Replacements in a nanobody against a proteasome alpha-type subunit protein

Target, a proteasome alpha-type subunits domain-containing protein from Apansporoblastina (possibly a single domain of it): MFLDPEKSLNLFSSKGKLTQCDNALKAALNSALSLGCSSNDGAVIMSCKSLSSLVDKKNYHKVFQVCPSIGVTYSGLQPDFRAQLVVAQRICQDYFDVYWRFPYLDVFINEFCLSVQEFSQKGGLRPFGTFLIFCGETKNGPCCYQMDPSGSFKQVELVTAGKNYEEAIKFLEKRRENLDDNIVNGVNVLKEFEGR

Starting nanobody: QVQLQESGGGLVQAGGSLRLSCAASGRTESLKAMGWFRQAPGKEREFVTAIRFPGGRKNYADSVKGRFTISRDNAKNTAYLQMNSLKPEDTAVYYCAGRDESKRPGYPPEIYWGQGTQVTVSS

Predicted complex (target, then binder):
């Protein structure tokens, strides 16, 4: 009887990687482009709608509200993201039930990452095939966070995920400025890869 | 749909006590919590305390914990705020608040506000 470590457990391999999370990340990075960008005057998230002409684009969304003060977008598997969105919204609602206000983004991120880490670390559960990008306010101002399939998160001023993310981040790095510029340059990047 | 009526505000010397009342009327069967906020001149309205109706769980702002007590009378749909060991910095307009259950996760529920009652603590 053989245990297949890549199927049964999130094991540390001889190469120092968590193999199931690496595969989930690769799947997320092969999907439609999403981005997040922050500056002193604001934060923005955007996503590319990669839909055929037969789909009603008005009813297909990739940017969602977690609560009034926190937005999220993703690259990767839509069904996985929808499951994560339900958990995220519940976390914020539970917080509101106690404090009568919604959490700052950094407070939310610390609670939410535990749900993702539980999935990535338990045998018999696959990691979510999503790369998440959040925006919102902290006590120290607007910011963005990224979160990979393992639940590892990082505060970022600029992040891209999905197809062509490396080219997208190179374009935006050179042009990152205030909120208005970041919005315009972000839209231009998304148009370059969506439908030109 | 829900109306809230505060009473019990007034002037009190530092170290004294006051008891505020808030009676809820109208469609009160939807209420899941009641609480108190306050607003001092030049400041934003701040949370003081709340009580959840199922289970009776209470929550207090750090600035009032140990001095203030929230309670309710289920039969009368009335919440009470007992304020002890009052300090001049407790001077504010106190607002009763009630909320129903949120219809959608991640969205704020409907919050109902009273007109407010002045509490003044002299030194």
């Amino acid at each position: 009887m053989f245990l297949d470590p890549e199927k049964s457990l999130n094991l540390f391999s001889s190469k120092g990687k968590l193999t199931q999370c690496d595969n989930a990340l690769k799947a997320a990075l092969n999907s439609a482009l999403s981005l997040g960008c922050s500056s002193n005057d604001g934060a923005v998230i955007m996503s590319c709608k990669s839909l055929s002409s037969l789909v009603d684009k008005k009813n297909y969304h990739k940017v969602f509200q977690v609560c009034p003060s926190i937005g999220v977008t993703y690259s990767g598997l839509q069904p996985d993201f929808r499951a994560q969105l339900v958990v995220a919204q519940r976390i914020c609602q539970d917080y509101f039930d106690v404090y009568w206000r919604f959490p700052y983004l950094d407070v939310f991120i610390n609670e939410f990452c535990l749900s993702v880490q539980e999935f990535s670390q338990k045998g018999g559960l696959r990691p979510f095939g999503t790369f998440l990008i959040f925006c919102g306010e902290t006590k120290n101002g607007p910011c963005c966070y990224q979160m990979d399939p393992s639940g590892s998160f990082k505060q970022v001023e600029l992040v891209t995920a999905g197809k062509n993310y490396e080219e997208a981040i190179k374009f935006l790095e050179k042009r990152r400025e205030n909120l208005d510029d970041n919005i315009v340059n972000g839209v231009n990047v998304l148009k370059e890869f969506e439908g030109r | 749909q829900v109306q809230l009526q505060e009473s019990g505000g007034g002037l009190v010397q530092a170290g004294g006590s006051l008891r505020l009342s808030c009676a809820a009327s109208g469609r009160t069967e939807s209420l899941k919590a009641m609480g108190w906020f306050r607003q001092a001149p030049g400041k934003e309205r701040e949370f003081v305390t709340a009580i959840r109706f199922p289970g009776g769980r209470k929550n207090y702002a750090d600035s009032v914990k140990g001095r203030f007590t929230i309670s309710r009378d289920n039969a009368k749909n009335t919440a009470y705020l007992q304020m002890n060991s009052l300090k001049p910095e407790d001077t504010a307009v106190y607002y009763c608040a009630g909320r129903d259950e949120s219809k959608r996760p991640g969205y704020p529920p409907e919050i109902y506000w009273g007109q407010g009652t002045q509490v003044t603590v002299s030194s």

The target's site spans a strand (Gln65 to Cys67), a helix (Val86 to Tyr99) and loop residues Pro68, Trp100 and Phe102. The nanobody's Ala33, Phe37, Phe47, Ala50 and Ala97 gather around the target's Trp100, while CDR3 reaches along the helix. Numbering is sequential along each chain, with no antibody scheme applied. All structures and binding effects here are computed, and none is measured.

Round 1 makes Ser102Ala and Pro105Leu in CDR3, and predicted binding is stronger. Position 102 only grazes the target's Gln93, before and after. Where Pro105 rests on the target's Gln89, leucine also reaches Arg90 and Gln93. Covering the hydrocarbon stems of these polar side chains may help, though the two replacements are not separated. Both enter the running best.

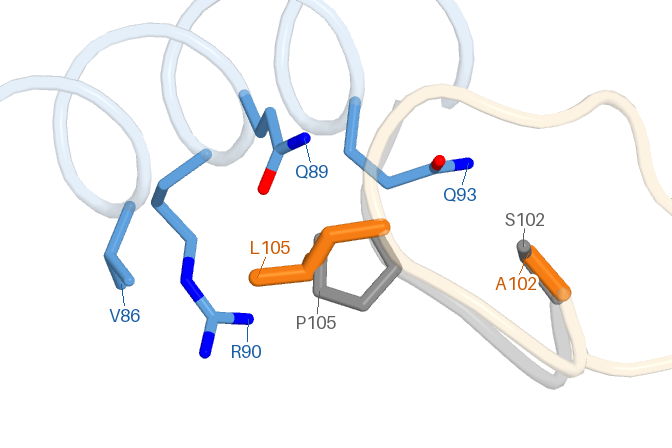
Pro105Leu and Ser102Ala near the target's Gln89, Arg90 and Gln93, with old side chains gray, new ones orange and target residues blue. Dashes in these pictures mark polar contacts in a single prediction; the description keeps to bonds found in a majority of the models.

Round 2 tries Pro109Arg in CDR3. Predicted binding is much weaker. Proline lies against the target's Phe96, whereas the arginine variant cannot be placed reliably. A long, charged side chain is probably a poor substitute for a compact ring that stiffens the loop and covers an aromatic surface.

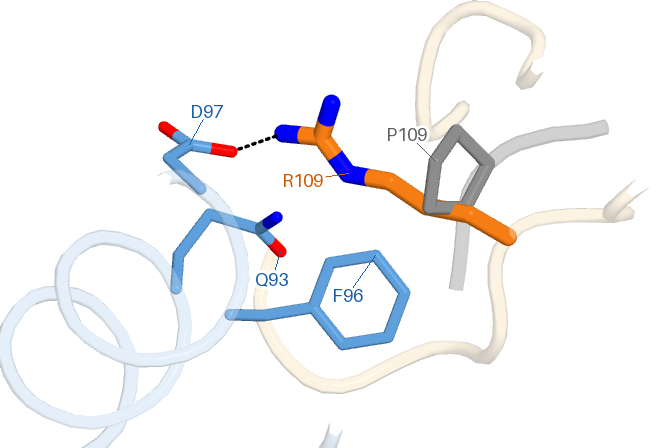
Pro109Arg beside the target's Gln93, Phe96 and Asp97.

Round 3 combines Gly98Ala, Gly106Ser and Pro109Gly in CDR3, giving far weaker predicted binding. Position 98 stays marginal to the target's Trp100. Position 106 trades a backbone hydrogen bond to the target's Gln93 for contact with Gln89, and the binder's Tyr107 leaves Gln65. Gly109 loses the target's Phe96, although the binder's Arg99 now touches it. Removing the proline again looks costly, but the blame cannot be assigned.

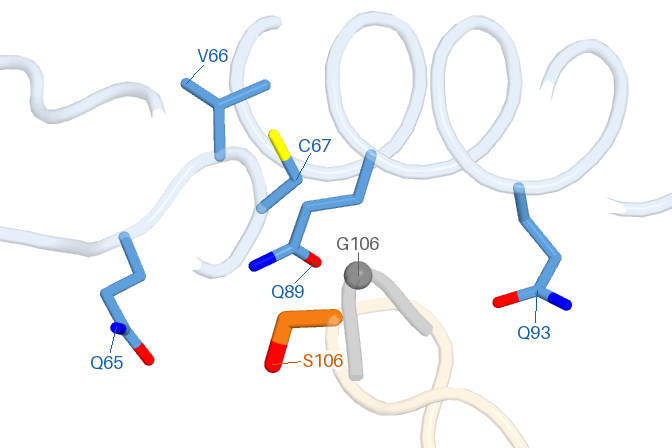
Gly106Ser with the target's Gln65, Gln89 and Gln93.

With Arg99His in CDR3, round 4 strengthens predicted binding. Arginine forms a salt bridge and a hydrogen bond with the target's Asp97 and touches Trp100. Histidine gives up those bonds and settles against Phe96, Asp97 and Trp100. Meanwhile the binder's Lys32 pairs with Asp97, despite nearing the target's like-charged Arg90, and the binder's Arg52 pairs with Asp94. The ring may suit this aromatic corner while leaving the acids to other partners. His99 is carried forward.

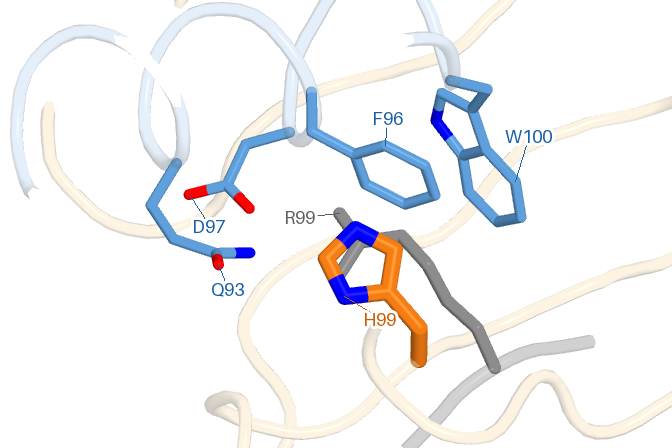
Arg99His among the target's Phe96, Asp97 and Trp100.

Round 5 brings Arg57Ile in CDR2 together with His99Arg and Tyr107Ser in CDR3. Predicted binding weakens. Position 57 drifts off the target's Val98, and Ser107 gives up Gln65, only brushing Gln93 and Phe102. Arg99 regains its bonds to the target's Asp97, but the salt bridges gained in round 4 vanish. This fits the preference for histidine, although the other replacements may contribute.

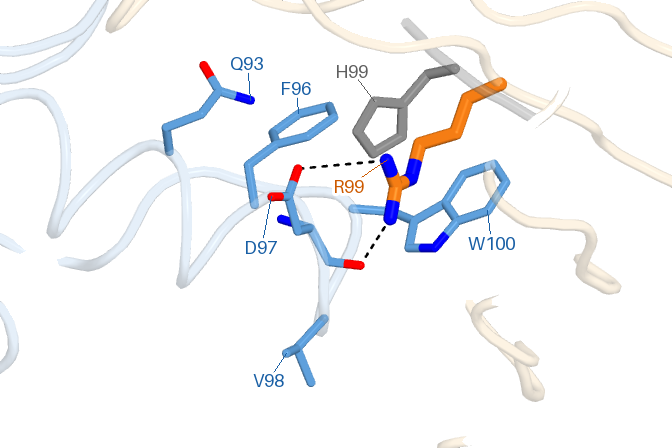
His99Arg with the target's Phe96, Asp97 and Trp100.

In round 6, Arg52Thr, Ala97Asp and Glu101Asp leave predicted binding much weaker. No dependable complex emerges, so only the old contacts offer clues. In CDR2, Arg52 bridges to the target's Asp94 and Asp97, which threonine cannot do. In CDR3, Ala97 touches the target's Trp100, an unpromising place for a charge, and Glu101 pairs with Arg90, which a shorter acid might miss. Any of these could matter.

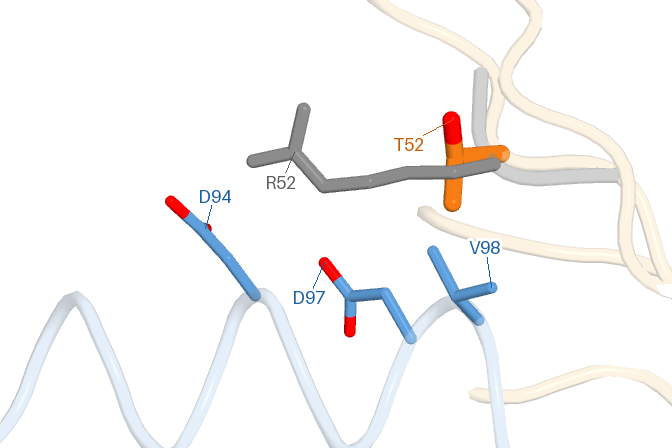
Arg52Thr, overlaid on the earlier design's pose, near the target's Asp94, Asp97 and Val98.

Round 7 pairs Met34Gln in CDR1 with Leu105Val in CDR3, and predicted binding falls sharply. Position 34 remains at the fringe of the target's Trp100, and valine touches Gln89 as leucine does in the running best. Farther away, the binder's Lys32 loses its salt bridge to Asp97, and Arg52 its bridge to Asp94. A shift in the overall fit is possible, but this round cannot say which replacement is responsible.

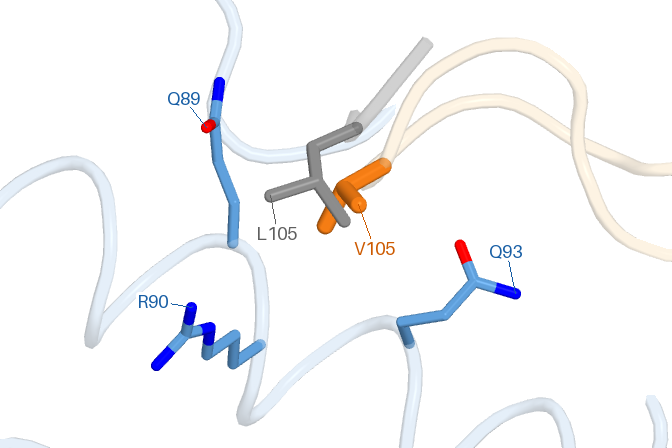
Leu105Val near the target's Gln89, Arg90 and Gln93.

Round 8 introduces Asn59Met in CDR2 and Ile111Trp in CDR3. Predicted binding is far weaker, with no trustworthy placement on the target. Asn59 hydrogen-bonds to the backbone of the target's Val98 and touches Tyr99, and methionine lacks the amide for that bond. Ile111 borders the target's Trp100, where another tryptophan could cause crowding. Either explanation is plausible.

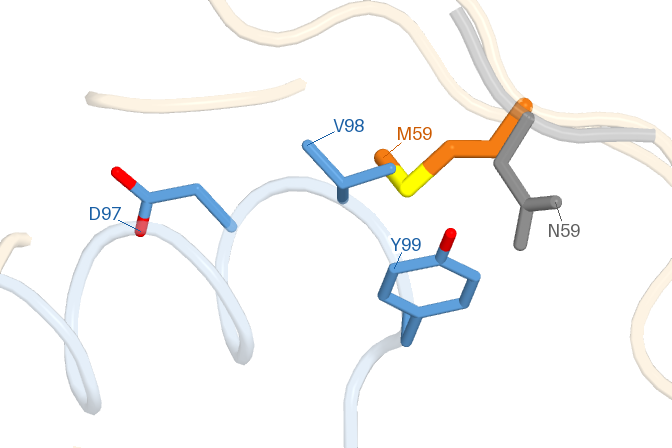
Asn59Met, overlaid on the earlier design's pose, near the target's Asp97, Val98 and Tyr99.

Gly35Tyr in CDR1 and Ile111Thr in CDR3 make up round 9, and they greatly weaken predicted binding. Unlike glycine, Tyr35 presses on the target's Trp100 and hydrogen-bonds to the backbone of Asp97. Thr111 keeps contact with Trp100 and the binder's Trp113 joins in, but Phe47 and Ala50 lose it, and Arg52 parts from the target's Asp94. The tyrosine may take space that Trp100 needs, though the more polar threonine could also hurt.

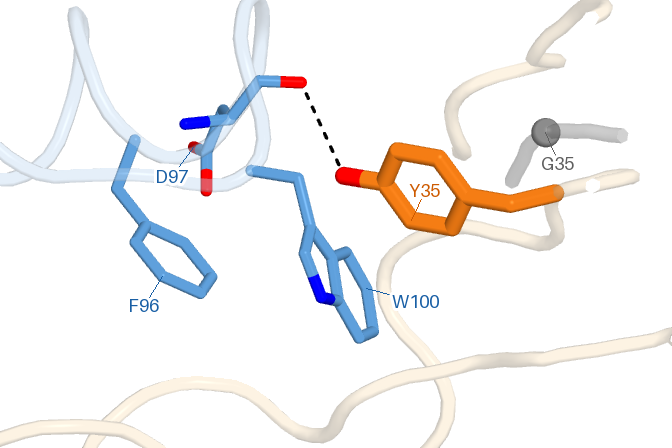
Gly35Tyr beside the target's Phe96, Asp97 and Trp100.

Round 10 tests Gly98Ser and Gly106Arg in CDR3, with predicted binding about the same. Position 98 still only skims the target's Trp100. Gly106, whose backbone by now hydrogen-bonds to the target's Gln65, gives way to an arginine that leans on that residue as the binder's Tyr107 leaves it. The backbones of Leu105 and Tyr107 gain hydrogen bonds to the target's Gln93. Gains and losses seem to balance, and the running best stands.

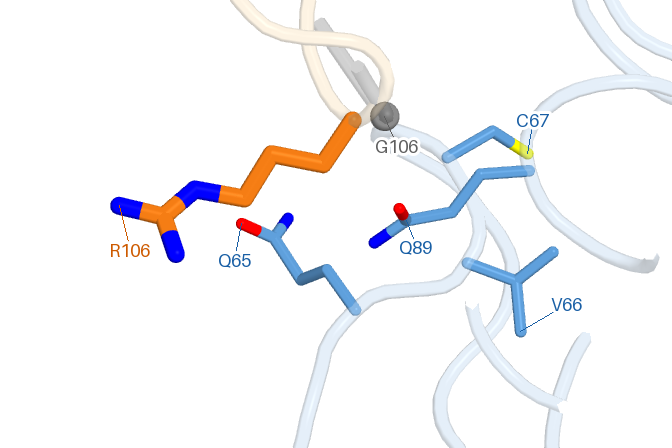
Gly106Arg by the target's Gln65, Val66, Cys67 and Gln89.

Round 11 makes Gly106Ala alone. Predicted binding is much weaker. The variant has no reliable bound arrangement, so the fate of the backbone bond to the target's Gln65 is unknown. Since the larger arginine is tolerated alongside Gly98Ser, simple crowding is an unconvincing explanation, and the contacts supply no other.

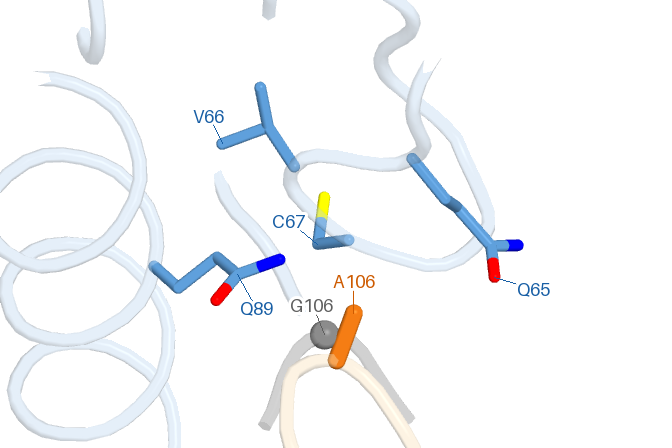
Gly106Ala by the target's Gln65, Val66, Cys67 and Gln89.

Leu105Val on its own, in round 12, gives far weaker predicted binding. Both side chains touch the target's Gln89, so the contacts do not explain the drop. Valine is shorter and branches closer to the backbone, which may limit its reach or strain CDR3. This replacement could by itself account for round 7.

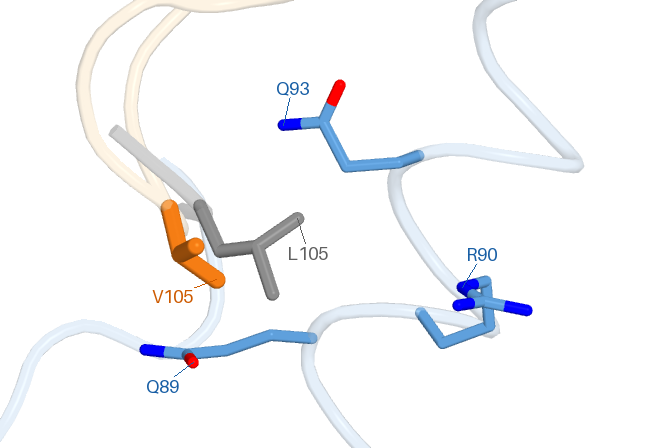
Leu105Val facing the target's Gln89, Arg90 and Gln93.

Round 13 isolates Arg57Ile in CDR2, and predicted binding is essentially unchanged. Isoleucine rests on the target's Val98 just as arginine does, so the charge seems dispensable here. The loss in round 5 therefore more likely involves positions 99 or 107. Arg57 stays.

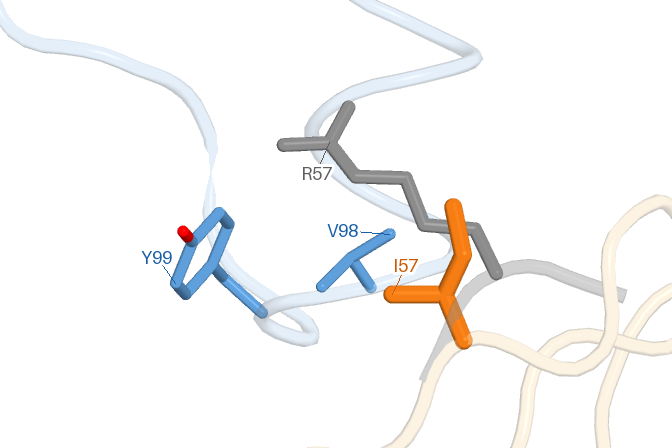
Arg57Ile next to the target's Val98 and Tyr99.

In round 14, Asp100Pro in CDR3 yields stronger predicted binding. Neither residue holds any lasting contact with the target. The binder's Tyr107 gains a backbone hydrogen bond to the target's Gln93, while Lys32 loses its salt bridge to Asp97. The benefit is presumably indirect, perhaps from stiffening the loop or removing a negative charge. Pro100 joins the running best.

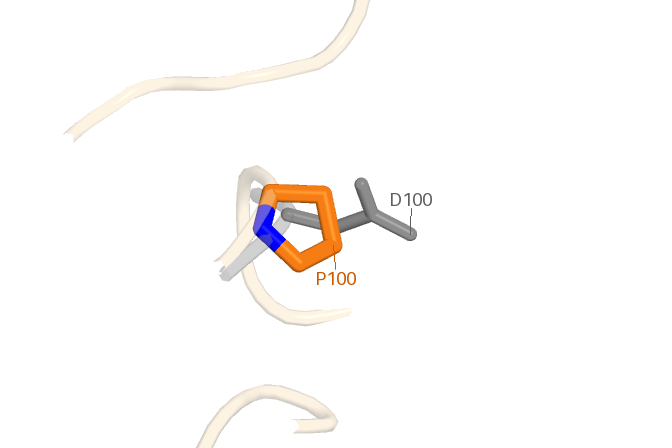
Asp100Pro, with no target residue close enough to be drawn.

Round 15 tries Met34Ala in CDR1, which makes little difference to predicted binding. Both residues sit at the edge of the target's Trp100, and the binder's Tyr107 loses its backbone bond to Gln93 without evident cost. The methionine side chain appears to add little at the interface, and the running best is unchanged.

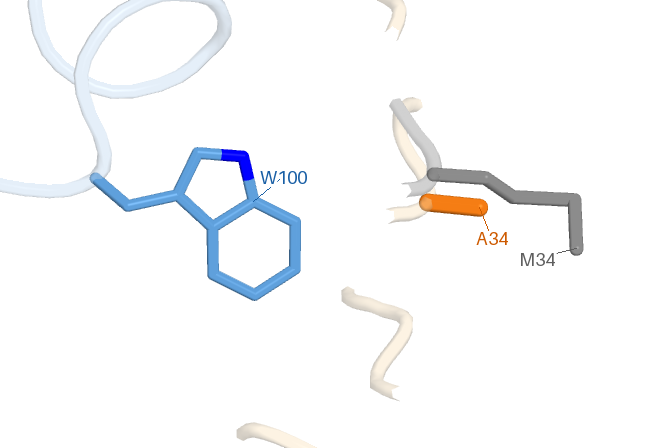
Met34Ala near the target's Trp100.

Round 16 combines Lys32Arg in CDR1 with Gly106Ala and Tyr107Asp in CDR3, and predicted binding is stronger. Lys32 sits near the target's like-charged Arg90, whereas arginine, with its broad charged tip, bridges to Asp94 and Asp97. Ala106 rests against the target's Gln65 in place of glycine's hydrogen bond. Asp107 leaves Gln65 but keeps the backbone bond to Gln93, and the binder's Leu105 adds a backbone bond to Gln93 and contact with Arg90. No single replacement can be credited, but the contrast with round 11 suggests that Ala106 depends on its surroundings. All three are kept.

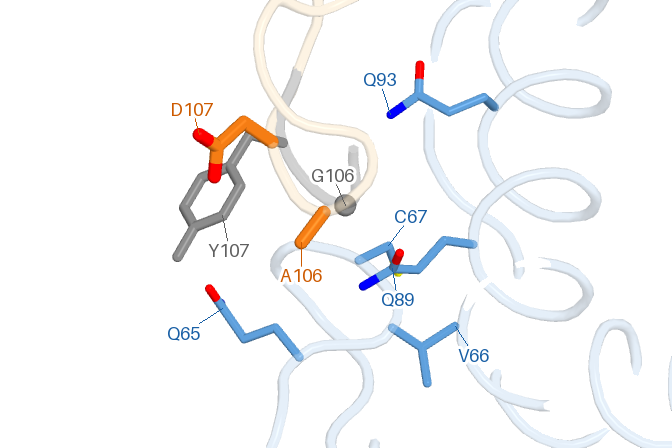
Gly106Ala and Tyr107Asp with the target's Gln65, Gln89 and Gln93.

The round 16 design is the best overall, with a confidently modelled interface and far stronger predicted binding than the start. It carries Lys32Arg, Arg99His, Asp100Pro, Ser102Ala, Pro105Leu, Gly106Ala and Tyr107Asp.

Final nanobody: QVQLQESGGGLVQAGGSLRLSCAASGRTESLRAMGWFRQAPGKEREFVTAIRFPGGRKNYADSVKGRFTISRDNAKNTAYLQMNSLKPEDTAVYYCAGHPEAKRLADPPEIYWGQGTQVTVSS

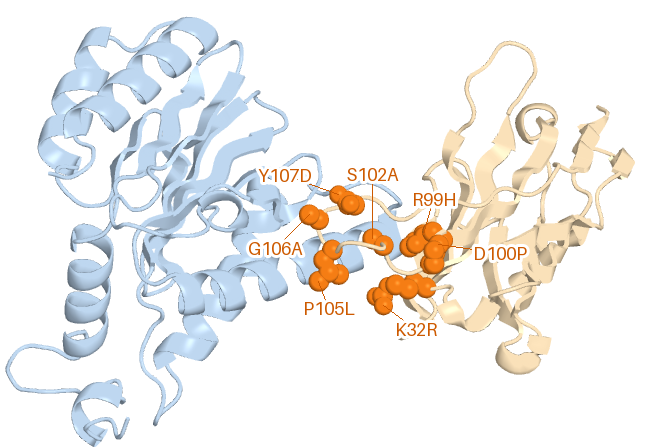
The whole final complex, with the target pale blue, the binder pale orange and side chains that differ from the start as orange spheres.

The predictions favor a nonpolar cradle for the target's Trp100, built from the binder's Ala33, Phe37, Phe47, Ala50, Ala97 and Ile111, with His99 spanning the target's Phe96 and Trp100. They favor arginines at binder positions 32 and 52 facing the target's Asp94 and Asp97, and an amide at 59 for the backbone of Val98. In CDR3 they favor proline at 100, leucine at 105 along the helix, backbone hydrogen bonds to the target's Gln93, and prolines at 108 and 109 against its Pro68, Phe102 and Phe96. Binder positions 34 and 57 show some tolerance, while 106 is best judged with its neighbors. The clearest things to avoid are valine at 105 and arginine at 109. Added bulk or charge around the target's Trp100 also looks unfavorable, although that evidence comes only from combined replacements.